User: The target is the Microcin J25-processing protein McjB C-terminal domain-containing protein from Pseudomonas: MNRDELMNLFDPMQEAELECDGFSRVVASVLIEKGLKPTLMAGTLTIRDRSVQPHFWVTFDGWTIDYQVRRWLGNEPWIPHGVFHQSDTEAVYAGTEVAAYVIPTGIRTLMLMSTKDLISQSQG

The starting nanobody, numbered sequentially, is: EVQLVESGGGLVQPGRSLTLSCAASGFTVSTAKMGWYRQAPGKQRELVAAIGRESIYYADSVKGRFTISRDNAKNSIYLQMNSLRPEDTALYYCAAILSGSDRVYWGQGTQVTVSS

Structure prediction before any mutation:
Amino acid sequence: MNRDELMNLFDPMQEAELECDGFSRVVASVLIEKGLKPTLMAGTLTIRDRSVQPHFWVTFDGWTIDYQVRRWLGNEPWIPHGVFHQSDTEAVYAGTEVAAYVIPTGIRTLMLMSTKDLISQSQG
Amino acid sequence: EVQLVESGGGLVQPGRSLTLSCAASGFTVSTAKMGWYRQAPGKQRELVAAIGRESIYYADSVKGRFTISRDNAKNSIYLQMNSLRPEDTALYYCAAILSGSDRVYWGQGTQVTVSS
Repeated sequence: MNRDELMNLFDPMQEAELECDGFSRVVASVLIEKGLKPTLMAGTLTIRDRSVQPHFWVTFDGWTIDYQVRRWLGNEPWIPHGVFHQSDTEAVYAGTEVAAYVIPTGIRTLMLMSTKDLISQSQG
Repeated sequence: EVQLVESGGGLVQPGRSLTLSCAASGFTVSTAKMGWYRQAPGKQRELVAAIGRESIYYADSVKGRFTISRDNAKNSIYLQMNSLRPEDTALYYCAAILSGSDRVYWGQGTQVTVSS
């Protein structure tokens, strides 16, 4: 899959208000379910003088998939977001692989429910 | 401690109705994503209905027959099951995902049996 295809899959998931471990586990599950071989990672993310631990992310086919960097480390232009190559960023990821698995569809549907997922057609 | 306690299951004839209840403790149902699941013998557990803060989901097999609802004062969710069919026979579970978490909490289940 190319970068645009990955973004099309995962950009909508930002509305589910998941934590970085939940978000990354769903990313890994979706890719595994498509017959792909992602790596789910846990460890420390450092950018310049800022860091977060524990942090979870996914790597696949040279891509880093991490939509939670800015939640923890800020919104400056040099802070990456979404689907990117680590080598194009100042981000330093240090960690180990953790087990990933297919999340049952019914559980994933519940996890991905959001107040905004119906294009704000649901009224508060 | 988070707990989910289901009730209201039983044996009923086809075409009849049942109301399932799930009483929650240890969190506030209005801030959680909650759902009803069912598992028939030999089948995978399936999501039947879910309620978030402002959205509701139903499986196609139950649309128009089942209604999920929430009572914040009783910290509970309900499943009104109308026009029951033998295919609705299953163990029904309440589930919750709390705000800011990916952990799923489960009740112990309540049996619904639809048979002549």

Reply: All structures and binding effects here, however plausible, are computed rather than measured.

User: Is K33H/G100Y a gain or a loss for binding?

Reply: A predicted loss. Neither this CDR1/CDR3 mutant nor the start docks convincingly, so contacts cannot explain it. The start remains the incumbent.

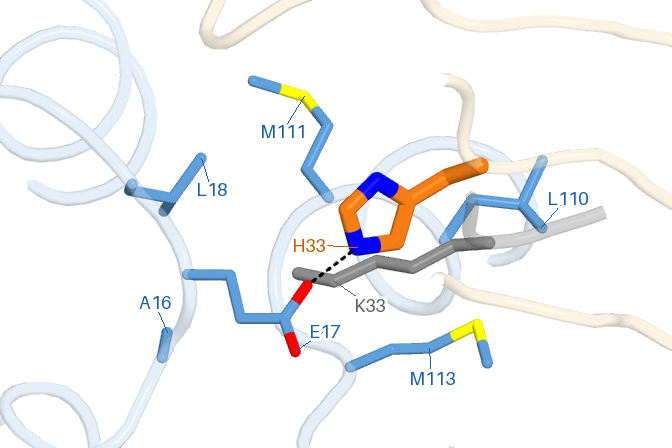
K33H near target A16, L110, M111 and M113, with the old side chain gray, the new orange and target residues blue. Here and below, any dashes link polar atoms that lie close in one sampled model; only those that persist from model to model count as bonds in the text.

User: Is Y57H/S101T a stronger or weaker binder than the incumbent?

Reply: Predicted stronger, and the new incumbent. A credible pose emerges: H57 in CDR2 rests against target T109 and M113, while T101 in CDR3 grazes target E19. Either mutation could be responsible.

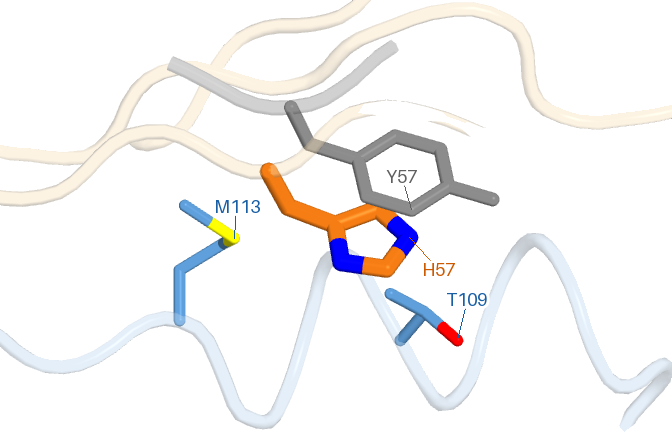
Y57H with target T109 and M113.

User: True or false: R53N/S55A binds less well than the incumbent.

Reply: False; predicted binding is about equal, and the incumbent stays. In CDR2, N53 keeps R53's contact with target T115 but loses its salt bridge to E17, suggesting that bridge is dispensable. S55 brushes target M113, S114 and K116; A55 brushes only M113.

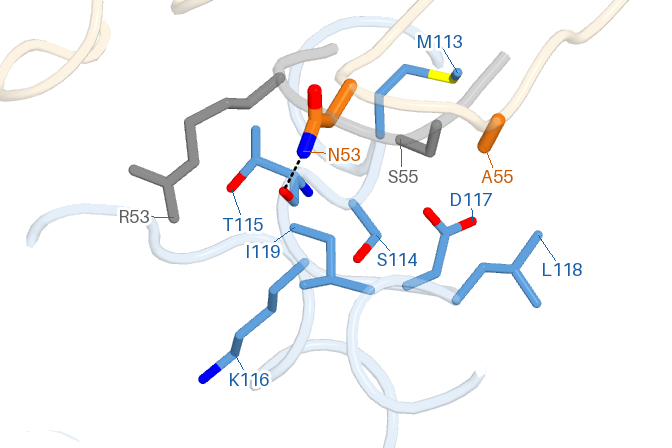
R53N/S55A with target M113 through K116.

User: How does R53K/I97N stack up?

Reply: Behind, as modelled. K53 holds no lasting contact, and CDR3 position 97 keeps target L110 but loses M111. Binder D102 picks up M111, while framework Y37 loses L110. Polar asparagine may suit this hydrophobic patch poorly, though its effect is not isolated.

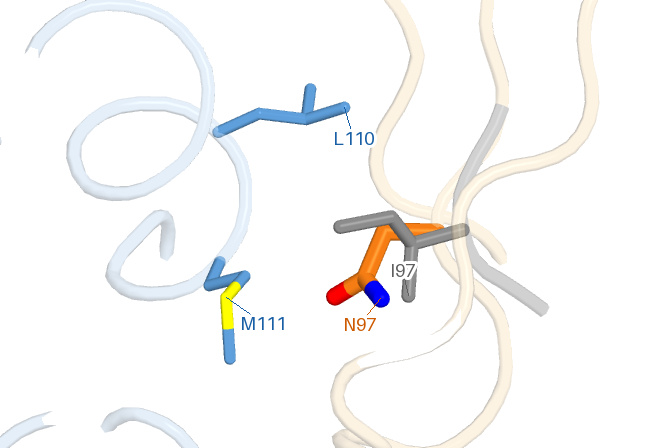
I97N with target L110 and M111.

User: Would you call E54Y/G100Y a gain or a loss?

Reply: A large predicted loss. In the incumbent, E54 in CDR2 lies against target D117 despite their like charges, and G100 skims target E19. With both tyrosines no reliable pose remains, perhaps because of their bulk.

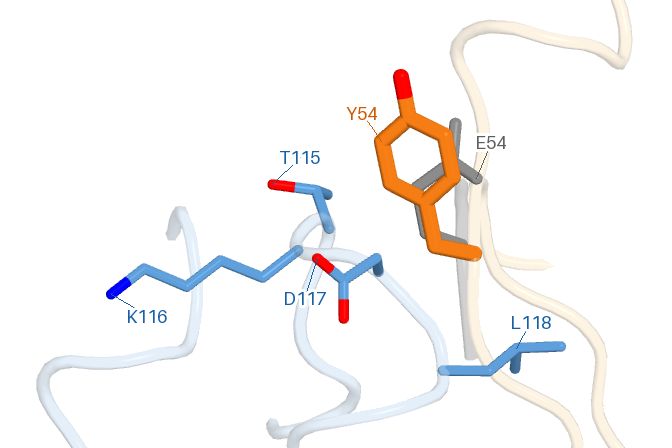
E54Y with target T115 through L118.

User: Which describes E54W/D102K, stronger or weaker?

Reply: Much weaker in the prediction, with no dependable pose. Both original acids sit near target acids, E54 by D117 and D102 by D21, so charge alone would suggest the opposite. Disturbed packing against target D117 and G22 may matter more.

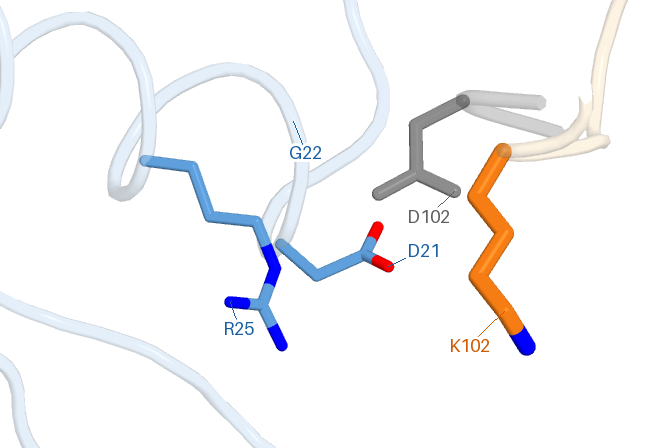
D102K overlaid on the incumbent's pose, with target D21, G22 and R25.

User: True or false: K33E weakens binding.

Reply: True, and sharply, the prediction says. K33 hydrogen-bonds to the backbone of target A16 and M111 and lies against L110, M111 and M113. Glutamate cannot donate those bonds, which probably explains why the mutant has no convincing placement.

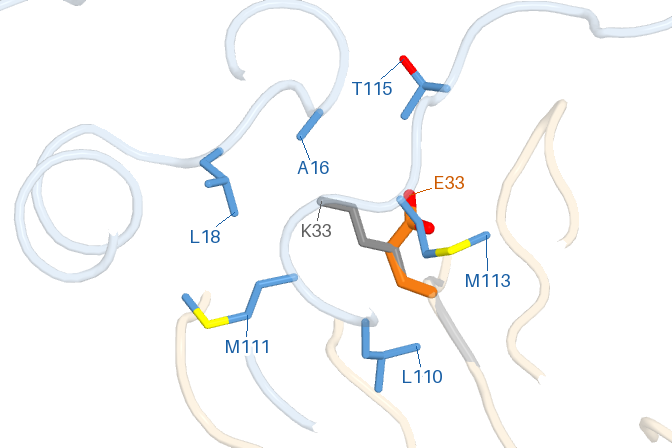
K33E overlaid on the incumbent's pose, with target A16, L110, M111 and M113.

User: Is M34W/G100N a gain or a loss?

Reply: A heavy computed loss, leaving the pose uncertain. M34 in CDR1 only grazes target L110, as G100 does target E19, so these contacts explain little. Position 34 usually faces a nanobody's core, where tryptophan might not fit.

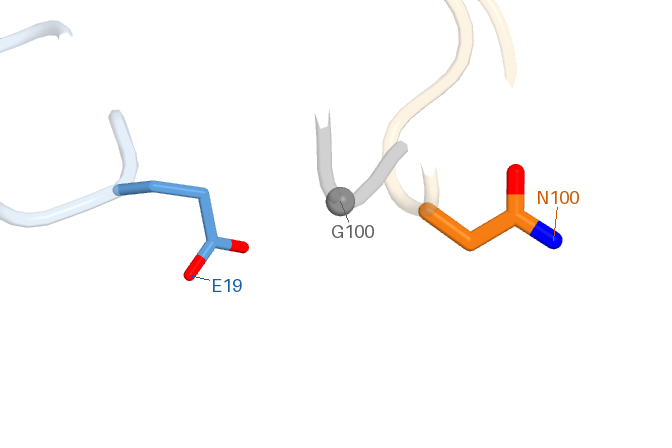
G100N overlaid on the incumbent's pose, with target E19.

User: Does M34W/H57Y make a stronger binder or a weaker one?

Reply: A far weaker one, as modelled, without a trustworthy pose. It replaces the histidine lying against target T109 and M113, but also shares M34W with the previous mutant, so the blame cannot be assigned.

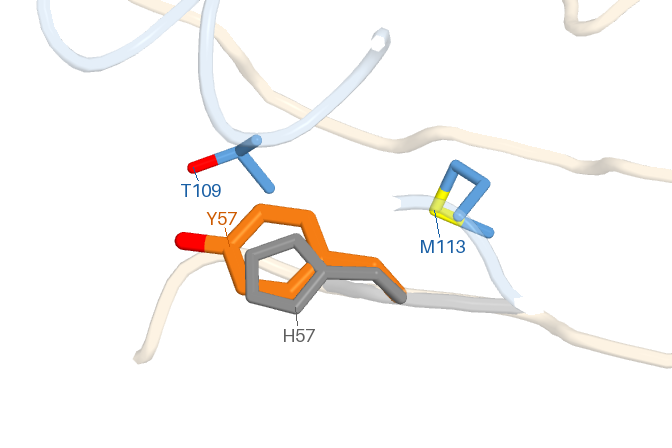
H57Y overlaid on the incumbent's pose, with target T109 and M113.

User: True or false: K33S/G100E binds less well than the incumbent.

Reply: True; predicted binding falls steeply and docking becomes unreliable. Serine is probably too short for K33's bonds to the target backbone, and E100 may repel target E19.

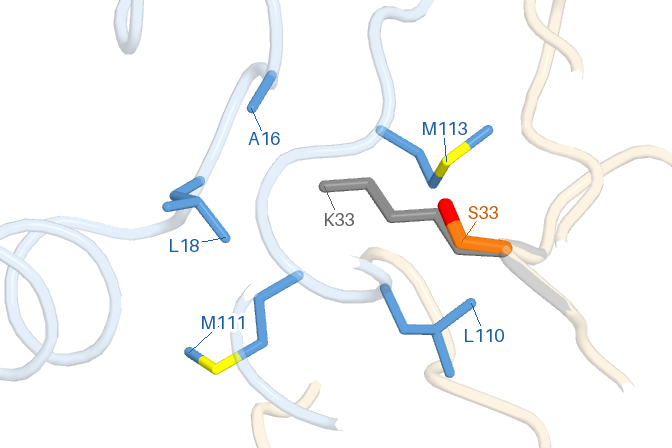
K33S overlaid on the incumbent's pose, with target A16, M111 and M113.

User: How does H57L compare with the incumbent?

Reply: Behind it in predicted binding. Leucine keeps target T109 but loses M113, and binder Y37 loses target L110. Histidine's flat ring seems to span this spot better than a branched side chain.

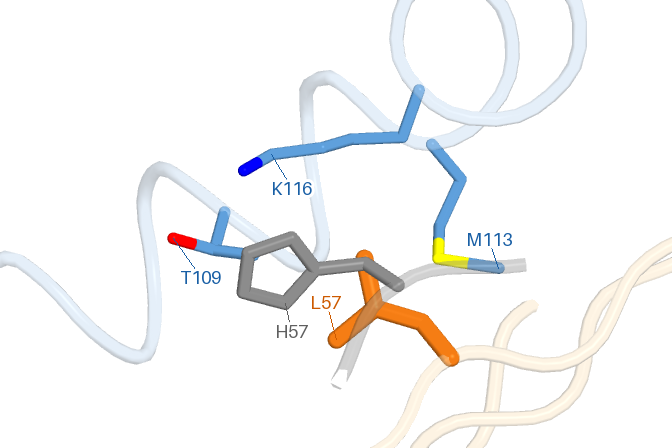
H57L with target T109, M113 and K116.

User: Is G52Y a gain or a loss, in your view?

Reply: A predicted gain, making it the incumbent. Glycine in CDR2 scarcely reaches target M113 and S114, whereas tyrosine settles against both and hydrogen-bonds to target E17. It apparently fills unused space.

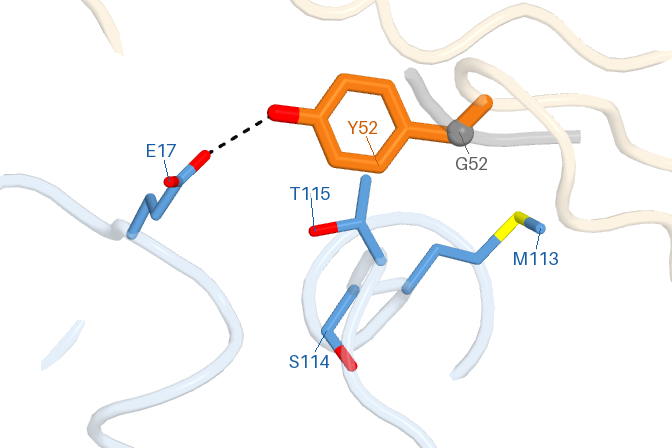
G52Y with target E17, M113 and S114.

User: Is K33L/A50L stronger or weaker?

Reply: Predicted far weaker, with no credible pose. Leucine cannot make K33's hydrogen bonds to the target backbone. A50 in CDR2 already meets target M113, so enlarging it may add crowding.

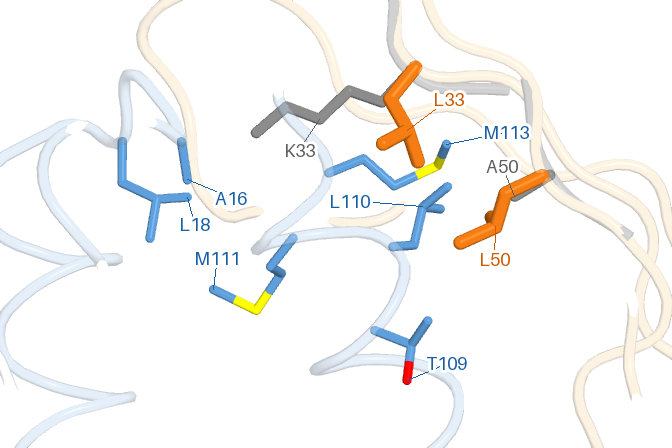
K33L/A50L overlaid on the incumbent's pose, with target A16, M111 and M113.

User: True or false: Y52F weakens binding.

Reply: False; it is expected to bind about as well, and the incumbent keeps Y52. Phenylalanine gives up the hydrogen bond to target E17 but still covers M113 and S114, suggesting that the ring supplies the benefit.

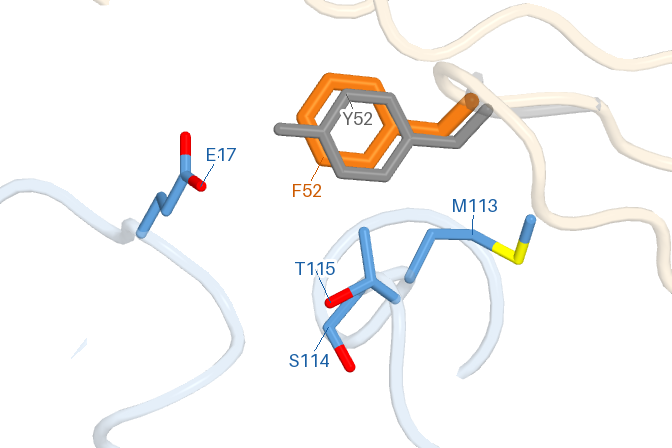
Y52F with target E17, M113 and S114.

User: How does K33F/T101N stack up?

Reply: Far behind in the prediction, and not reliably placed. Phenylalanine lacks the amine that bonds to target A16 and M111. T101 only skims target E19, so K33F is the likelier cause.

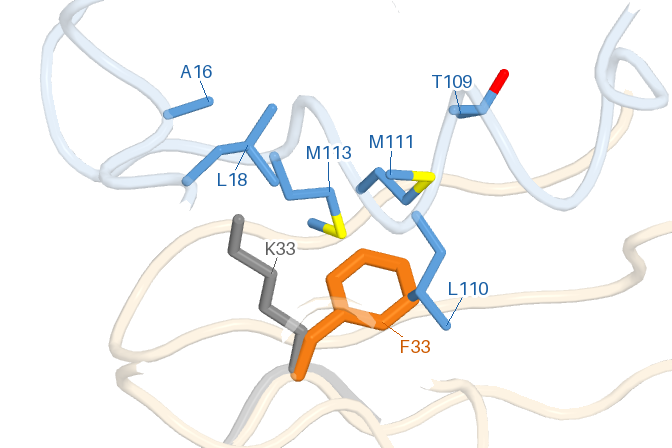
K33F overlaid on the incumbent's pose, with target A16, L110 and M111.

User: Is K33W/T101N a gain or a loss?

Reply: A large predicted loss, again with no settled pose. Rigid, bulky tryptophan probably cannot reach the target backbone as slender lysine does, although T101N could contribute.

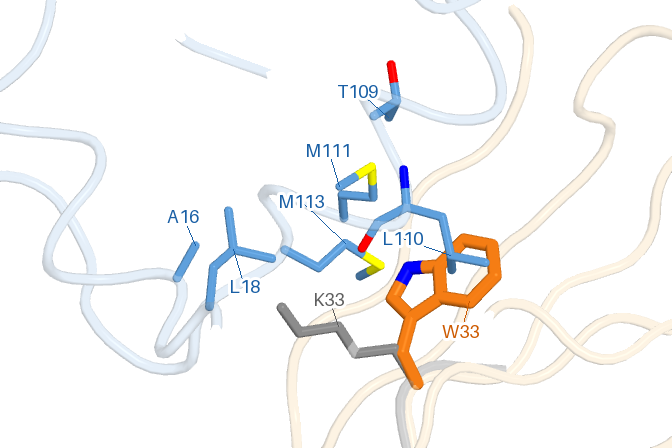
K33W overlaid on the incumbent's pose, with target A16, L110 and M111.

User: Which describes M34L/L98P, stronger or weaker?

Reply: Stronger, as computed, so both mutations are kept. Position 34 still just brushes target L110, and CDR3 position 98 has no persistent contact before or after. Contacts do not explain the gain; better core packing or a stiffer loop might.

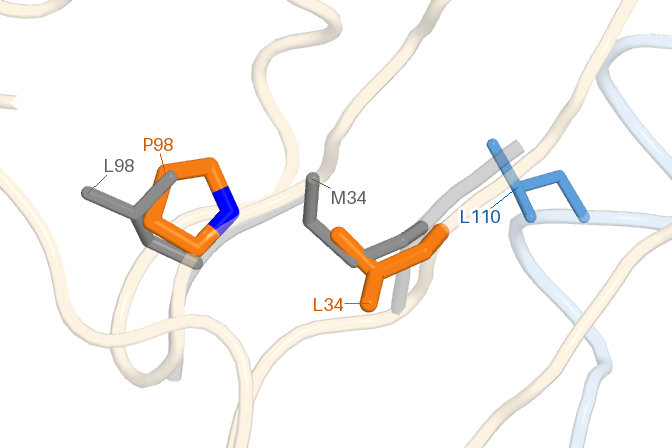
M34L/L98P with target L110.

User: Which design is best overall?

Reply: The one carrying M34L/G52Y/Y57H/L98P/S101T, predicted to bind far better than the start, with a confidently modelled interface: EVQLVESGGGLVQPGRSLTLSCAASGFTVSTAKLGWYRQAPGKQRELVAAIYRESIHYADSVKGRFTISRDNAKNSIYLQMNSLRPEDTALYYCAAIPSGTDRVYWGQGTQVTVSS

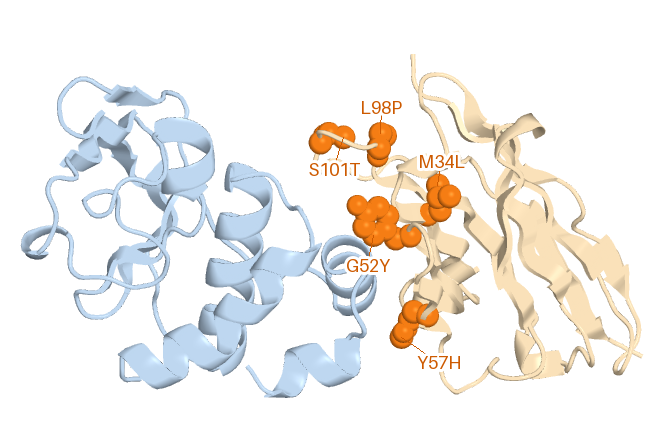
The final complex, with the target pale blue, the binder pale orange and side chains that differ from the start as orange spheres.

User: What does this target want from a binder?

Reply: The predictions favor lysine at binder position 33, its amine bonding to the backbone of target A16 and M111 and its carbon chain lying against L110, M111 and M113. Around target M113, they favor an aromatic ring at 52 and histidine at 57, alongside the small A50.

The target's largely hydrophobic helix is covered by aliphatic and aromatic binder residues: I97 on L110 and M111, and, from the framework, L47 on G106 and T109, W106 on I107, and Y37 on G106, I107 and L110. Binder Y37, S55 and D102 add hydrogen bonds to the target backbone, at G106, at S114, and at E19 and G22 respectively. Binder R53 rests on target T115, while bonds to target E17 appear optional.

The predictions argue against replacing K33 or putting leucine at 57. From paired mutations only, they favor L34 with P98 and disfavor tryptophan at 34, aromatics at 54, asparagine at 97, lysine at 102 and replacing G100.